Swapping residues in a minibinder against an HTH luxR-type protein

The target is an HTH luxR-type domain-containing protein from Alteromonadaceae.

Target sequence: MSTVNDNSTEKCVSALSKREHQVMEYVVMGLSNKLIARELFLTERTIKFHCSNIYRKLCIKNRASLALFAKQSGLITGAERAA

Starting minibinder sequence: SRRLRRRAKRVIRALIPIIEELIEAVADVDEEEGAKFEADKRQLERVAKADLSARQLADVAGDELAYLGTYPLVRGRVARLRPRHDVLQAEVDQ

Here is the predicted structure of the unmutated complex.
């Protein structure tokens, strides 16, 4: 059985910076960019910048795709916490 | 520590003139972009005065350096500030 997709997923997630990983966790939890910006003492533009980097590094298109990616992967940030 | 917090606030304050250069660059060209940079500046001013830990301040400074580093106009200034931030971040992470 091939684990190429799982291995690629772990490599992509490990390419995230510490802060990008933190931002990704908030996105998966369902927080808006406004709320994430408040939590991290940033503006929404800086959050959008981090999200853009996350999408690029994970090879996904947008926020909705990130949420789906987390559900399907199960391994990114404890995706079951999305409940 | 208070010394690390003070150093972190100095890095935060050093970002303000960099944002001001971006504001000037768009002043007569793109009013909406200028307003968004003004909001970025105001946020950093609030952060510099806020009762935040050295770690929180260093994290904000690192995020803003990464973000501002995407603008060619200020890339050199960002690059010159980054080593000061990296030393601070390493000490905070201990």
């Amino acid at each position: 059985m091939s684990t190429v997709n799982d291995n690629s997923t772990e490599k992509c997630v490990s390419a995230l910076s510490k802060r990008e990983h933190q931002v990704m966790e908030y996105v998966v939890m369902g927080l808006s960019n406004k709320l994430i910006a408040r939590e991290l003492f940033l503006t929404e533009r800086t959050i959008k910048f981090h999200c853009s980097n996350i999408y690029r590094k994970l090879c996904i298109k947008n926020r909705a795709s990130l949420a789906l990616f987390a559900k399907q992967s199960g391994l990114i940030t404890g995706a079951e916490r999305a409940a | 520590s208070r010394r690390l917090r003070r150093r972190a606030k100095r890095v935060i304050r050093a970002l303000i003139p960099i944002i001001e250069e971006l504001i000037e660059a768009v002043a007569d060209v793109d009013e909406e972009e200028g307003a968004k940079f003004e909001a970025d500046k105001r946020q950093l001013e609030r952060v510099a005065k806020a009762d935040l830990s050295a770690r929180q301040l260093a994290d904000v400074a690192g995020d803003e350096l990464a973000y501002l580093g995407t603008y060619p106009l200020v890339r050199g200034r960002v690059a010159r500030l980054r080593p000061r931030h990296d030393v601070l971040q390493a000490e905070v992470d201990q």

All structures and outcomes here are computed predictions, and none has been confirmed by experiment.

If you make D40L, Q56W and D63W in this binder, predicted binding to the target drops sharply. In the starting design, binder D63 forms a salt bridge with target R19, hydrogen bonds to target H50 and rests against target L42. Binder D40 hydrogen bonds to target T43, while binder Q56 only grazes target F41. The mutant has no reliable placement, but replacing both aspartates with hydrophobic groups plausibly strands their polar partners.

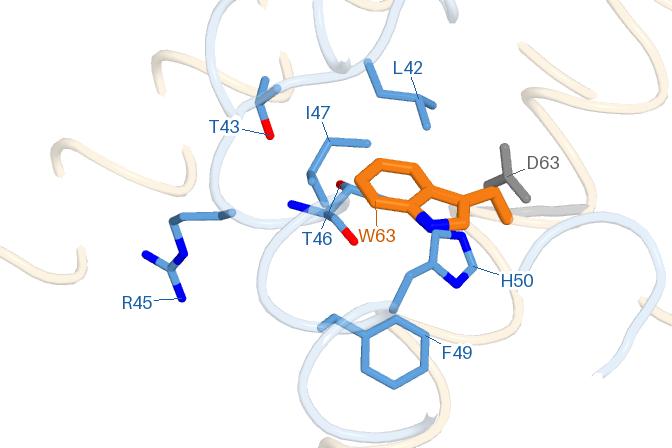
D63W overlaid on the earlier pose near target L42, T46, F49 and H50, with the old side chain gray, the new one orange and target residues blue. In every panel, a dashed line is a polar contact in that particular model; some don't hold up in repeat predictions, and the text doesn't count them.

Should A39E, D63S and E64I be adopted, the target is expected to be held far more weakly. Binder A39 hardly reaches the target, but the other swaps remove the charge facing target R19 and the group that hydrogen bonds to target T46. That double loss is a reasonable suspect, though the mutant's pose is too uncertain to check.

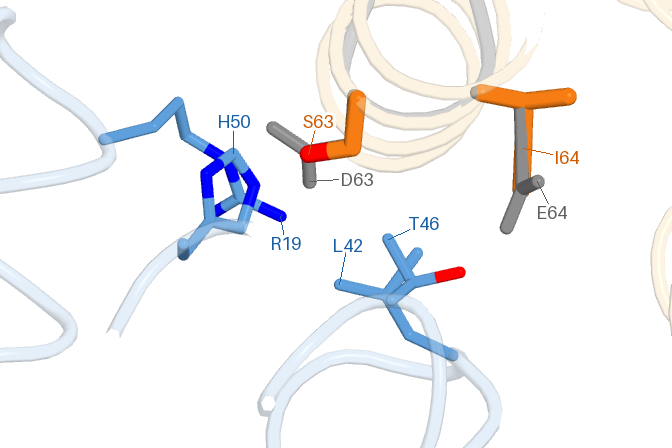
D63S and E64I on the earlier pose, with target R19, L42, T46 and H50.

Modelling K36E, Q43R and D59L against the target places this mutant far below the best design so far, still the starting sequence. Originally, binder K36 lies against target R45, Q43 hydrogen bonds to the backbone of target F41, and D59 pairs with target R19. No dependable complex emerges. Leucine cannot keep the salt bridge, and arginine may be too long for the site along the target's loop.

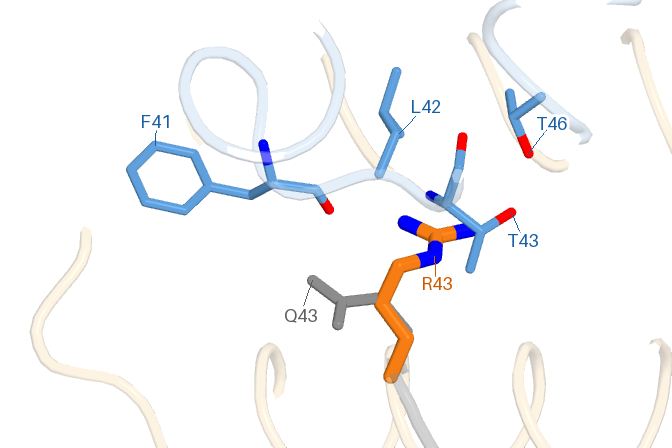
Q43R on the earlier pose, beside target F41, L42 and T43.

So, the D59E, D63T and E64T mutant versus the best design so far: it is predicted to bind much more weakly. These three acids on binder helix 3 normally engage target R19, H50 and T46. Only position 59 keeps its charge, and the threonines may be poor substitutes, although there is no trustworthy pose to show it.

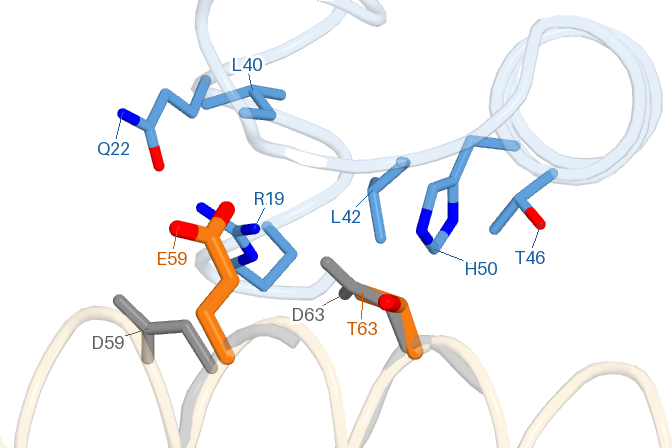
D63T and D59E on the earlier pose, near target R19, L42 and H50.

Predicted affinity following K36P, D40N and Y67I is roughly maintained, and the swaps are not carried forward. Binder P36 still touches target R45, and N40 hydrogen bonds to both T43 and T46 of the target. Binder I67 gives up the tyrosine's hydrogen bond but lies against target R45, T46 and F49. Elsewhere, binder E33 loses its salt bridge and E64 its hydrogen bond, so gains and losses may cancel.

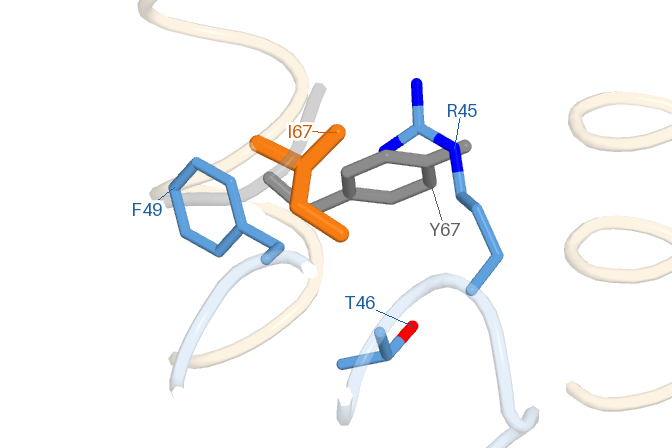
Y67I with target R45, T46 and F49.

If you make E33K, Q43I and D59K, computed binding falls a long way, with no convincing pose. Binder E33 and D59 originally form salt bridges with target R45 and R19, respectively, so lysines would put positive charge beside positive charge. Isoleucine also cannot replace the glutamine side chain's hydrogen bond to the target backbone. Any of these could contribute.

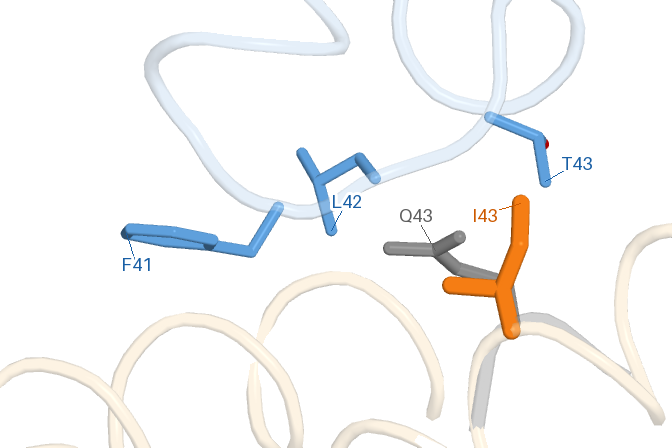
Q43I on the earlier pose, with target F41, L42 and T43.

Should K36A, A39H and V47L be adopted, the target is predicted to be held about equally tightly, so the starting design stays. Binder A36 still meets target R45, H39 now leans on target T43, and L47 remains at the fringe of target F41. Binder D40 gains a salt bridge with target R45 while binder Q43 loses some packing, which looks like an even trade.

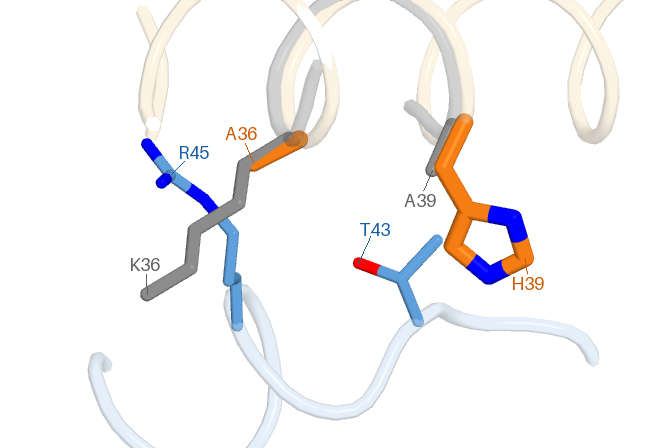
K36A and A39H with target T43 and R45.

The prediction for A39T, V60M and Y67V puts this mutant below the best design so far. Binder T39 makes no lasting contact, M60 keeps target L42 but loses target F41, and V67 packs without the tyrosine's hydrogen bond. Binder D40 and Q43 also lose their hydrogen bonds to the target loop, although D40 gains a salt bridge. Perhaps the longer methionine disturbs the fit against that loop.

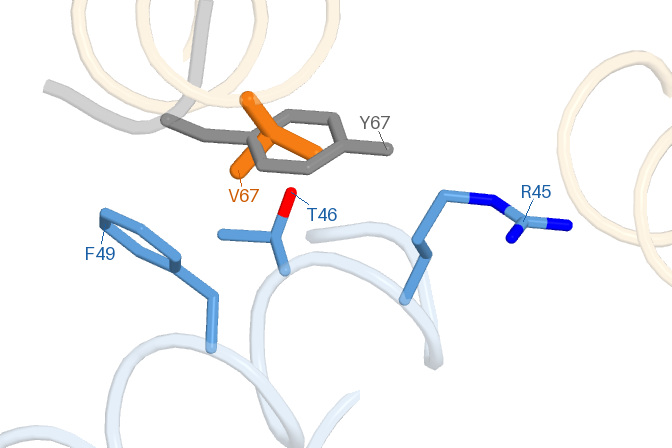
Y67V with target R45, T46 and F49.

So, R55E, D63S and E64H versus the best design so far: the mutant binds more weakly in the model. Binder E55 turns a like-charge encounter with target K18 into a salt bridge, and S63 manages hydrogen bonds to target R19 and H50. However, both salt bridges to target R19 disappear, binder H64 merely brushes target T46, and binder Y67 lets go of target R45. These losses seem to outweigh the gains.

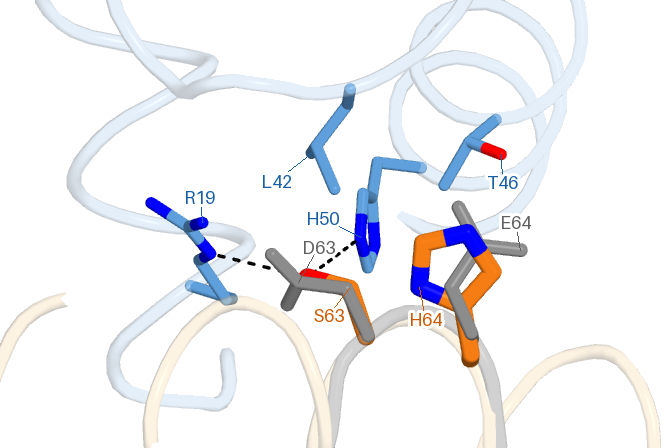
D63S and E64H with target R19, L42, T46 and H50.

Computed affinity following D40H, R55Y and Y67L decreases relative to the best design so far. Binder H40 keeps the hydrogen bond to target T43, and Y55 gains one to target K18. Binder L67 retains packing but loses the hydrogen bond to target R45, and the charge of binder K36 now sits close to that arginine. Repulsion may play a part, but these mixed contacts give no clear explanation.

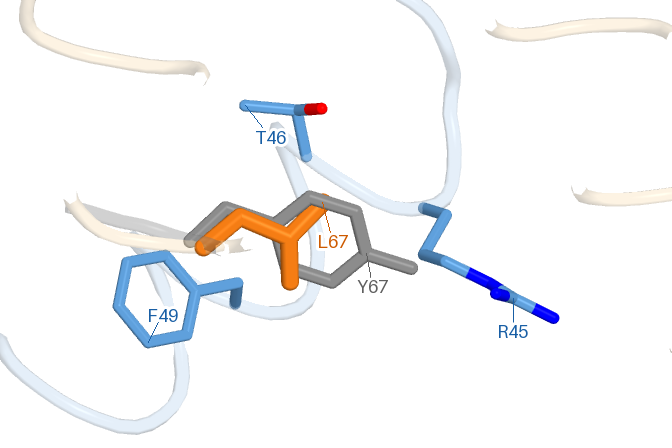
Y67L with target R45, T46 and F49.

If you make D40P, L52F and E64D, predicted binding goes down steeply, and the binder cannot be placed with confidence. Proline removes the side chain that bonds to target T43 and may distort binder helix 2. The shorter acid at binder position 64 might not reach target T46, and phenylalanine adds bulk where binder L52 meets target F41.

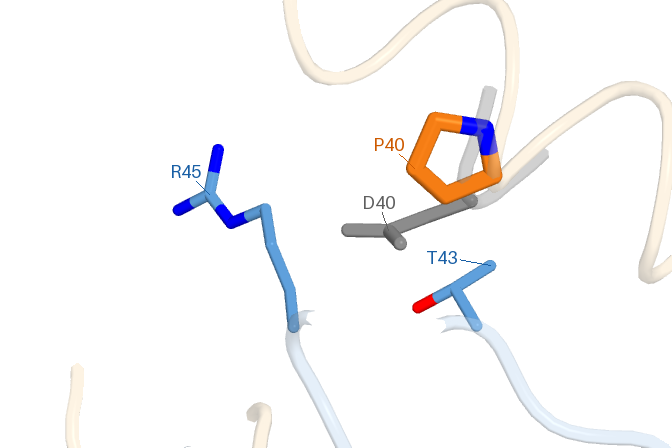
D40P on the earlier pose, with target T43 and R45.

Should K36Y, V60G and D63E be adopted, the modelled grip on the target is about the same, and nothing is carried forward. Binder Y36 leaves target R45, G60 scarcely reaches target L42, and several polar contacts rearrange. Binder E63, however, reproduces the aspartate's contacts with target R19, L42 and H50, suggesting that either acid can serve there.

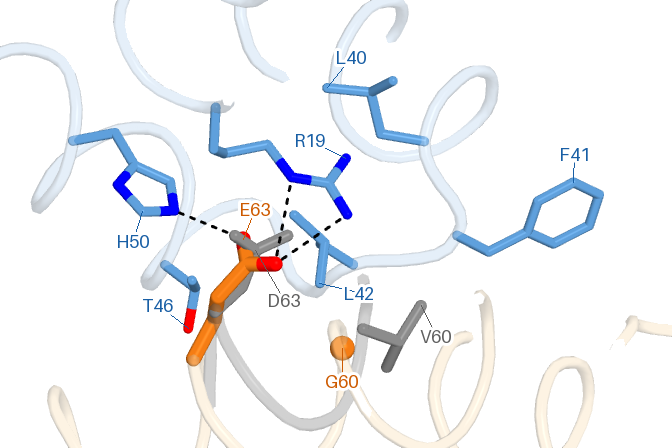
D63E and V60G with target R19, F41, L42 and H50.

Modelling L52Y, V60Y and A66I places the mutant far below the best design so far. Binder L52 and V60 originally sit against target F41, and binder A66 against target F49. Every swap enlarges a side chain already in contact, so crowding is a plausible cause, though no reliable structure supports it.

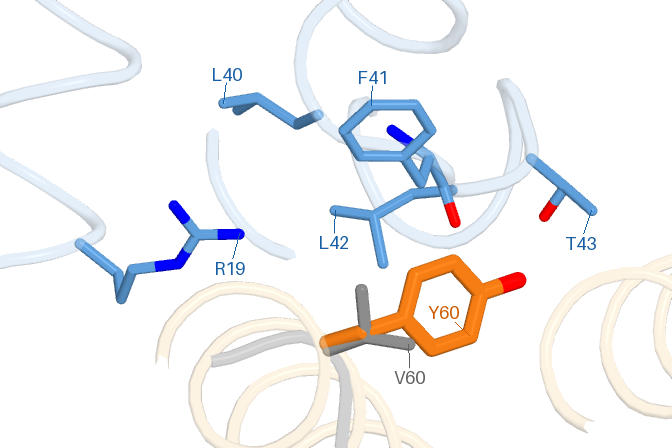
V60Y on the earlier pose, near target R19, F41 and L42.

So, Q43W, L52W and D63S versus the best design so far: predicted binding is much weaker, and the pose is unresolved. Two bulky rings replace binder residues that fit around target F41, while serine removes a charge facing target R19. Both crowding and lost polar contacts could be responsible.

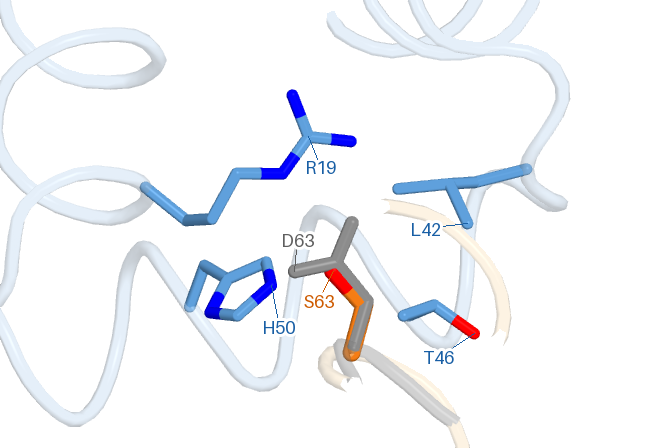
D63S on the earlier pose, with target R19, L42, T46 and H50.

Predicted affinity following E21R, Q43N and Y67F increases, making this the best design so far, and all three swaps are carried forward. Binder R21, like the glutamate before it, has no stable target contact. The shorter binder N43 stops packing against target F41 but keeps the hydrogen bond to its backbone. Binder F67 lacks the hydroxyl that bonded to target R45, yet still lies against target R45 and F49, and binder D40 picks up a salt bridge with that arginine. The trimmed side chains may fit more comfortably, but no single swap can take the credit.

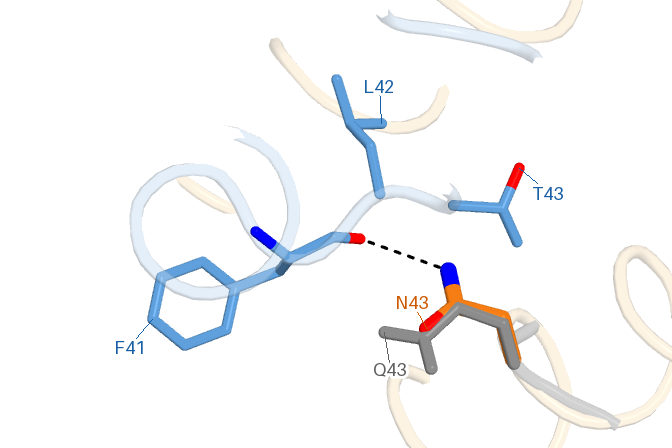
Q43N with target F41, L42 and T43.

If you make F37L, N43G and V60A in this updated binder, predicted binding plunges and no credible pose remains. Each swap shrinks a binder contact: F37 against target R45, N43 along the target loop, and V60 against target F41 and L42. Since glycine at position 60 is tolerated in an earlier mutant, the other two swaps, or the combination, are the likelier cause.

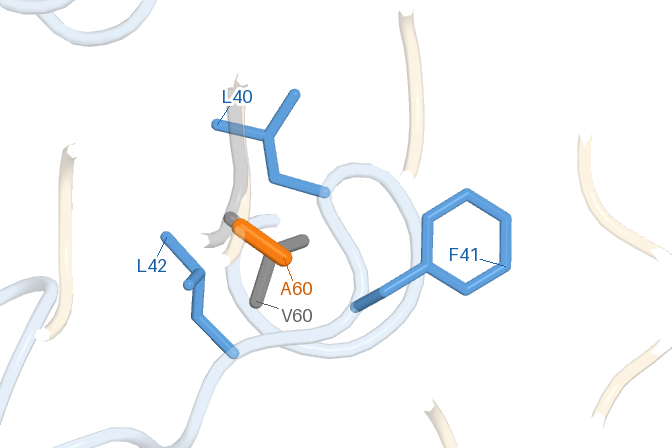
V60A on the earlier pose, with target L40, F41 and L42.

Should A39V, D40E and D93S be adopted, the target is expected to be held about as tightly, and the swaps are not kept. Binder position 39 stays marginal, and position 93 has no steady contact in either design. Binder E40 hydrogen bonds to target T43 and T46 but gives up the salt bridge with target R45, apparently a balanced exchange.

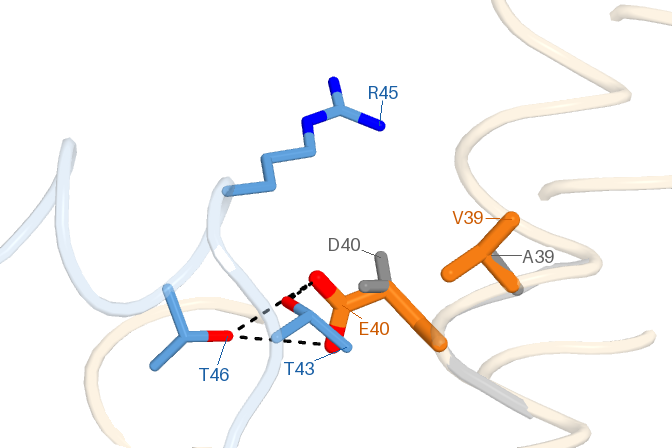
D40E and A39V with target T43, R45 and T46.

The prediction for G34A, K36E and D40Q places this mutant above the best design so far, and its swaps are kept. Binder Q40 trades a salt bridge and the hydrogen bond to target T43 for hydrogen bonds to target R45 and T46, while resting on T43. Binder E36 still lies against target R45, now with a complementary charge, though without a salt bridge. Binder A34 makes no lasting contact but may steady helix 2, and binder Q56 now settles against target F41. The contributions cannot be separated, and K36E also appears in a mutant that fares far worse.

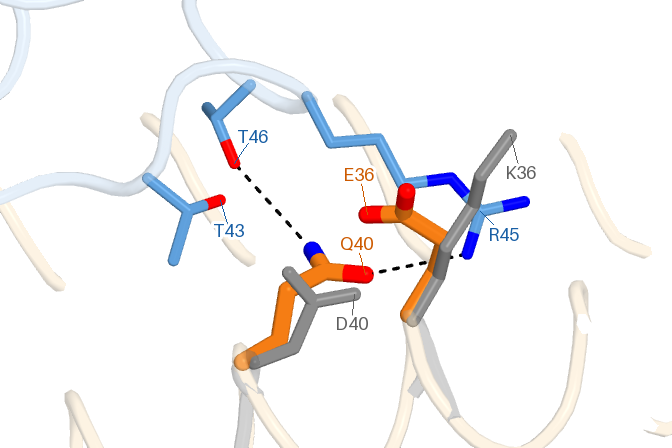
D40Q and K36E with target T43, R45 and T46.

The best design overall carries E21R, G34A, K36E, D40Q, Q43N and Y67F. It has a confidently modelled interface and is predicted to bind better than the start.

Final sequence: SRRLRRRAKRVIRALIPIIERLIEAVADVDEEEAAEFEAQKRNLERVAKADLSARQLADVAGDELAFLGTYPLVRGRVARLRPRHDVLQAEVDQ

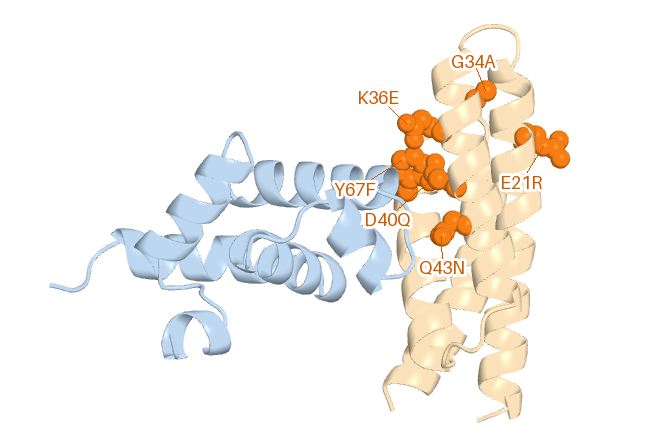
The whole final complex, with the target pale blue, the binder pale orange and side chains that differ from the start as orange spheres.

Because every mutant combines swaps, the lessons for single positions are inferences. The predictions favor acidic binder residues facing the target's arginines: D59 and either acid at 63 for target R19, and E33, perhaps with E36, for target R45. Every mutant that removes the acid at 59 or 63 fares worse, as does every one that replaces binder E64, the partner of target T46.

Along the target's F41 to T46 stretch, the predictions favor an amide at binder position 43 to reach the backbone and a hydrogen-bonding side chain at 40, with asparagine and glutamine there in the best design. Modest hydrophobic residues at binder 52 and 60 cover target F41 and L42, while binder A66, F67 and T70 cover target F49. Position 67 appears to need packing more than a hydroxyl. The changes to avoid, on these predictions, are bulky aromatics at binder 43, 52, 60 or 63, nonpolar residues at 40, and positive charges in place of the acids that meet the target's arginines.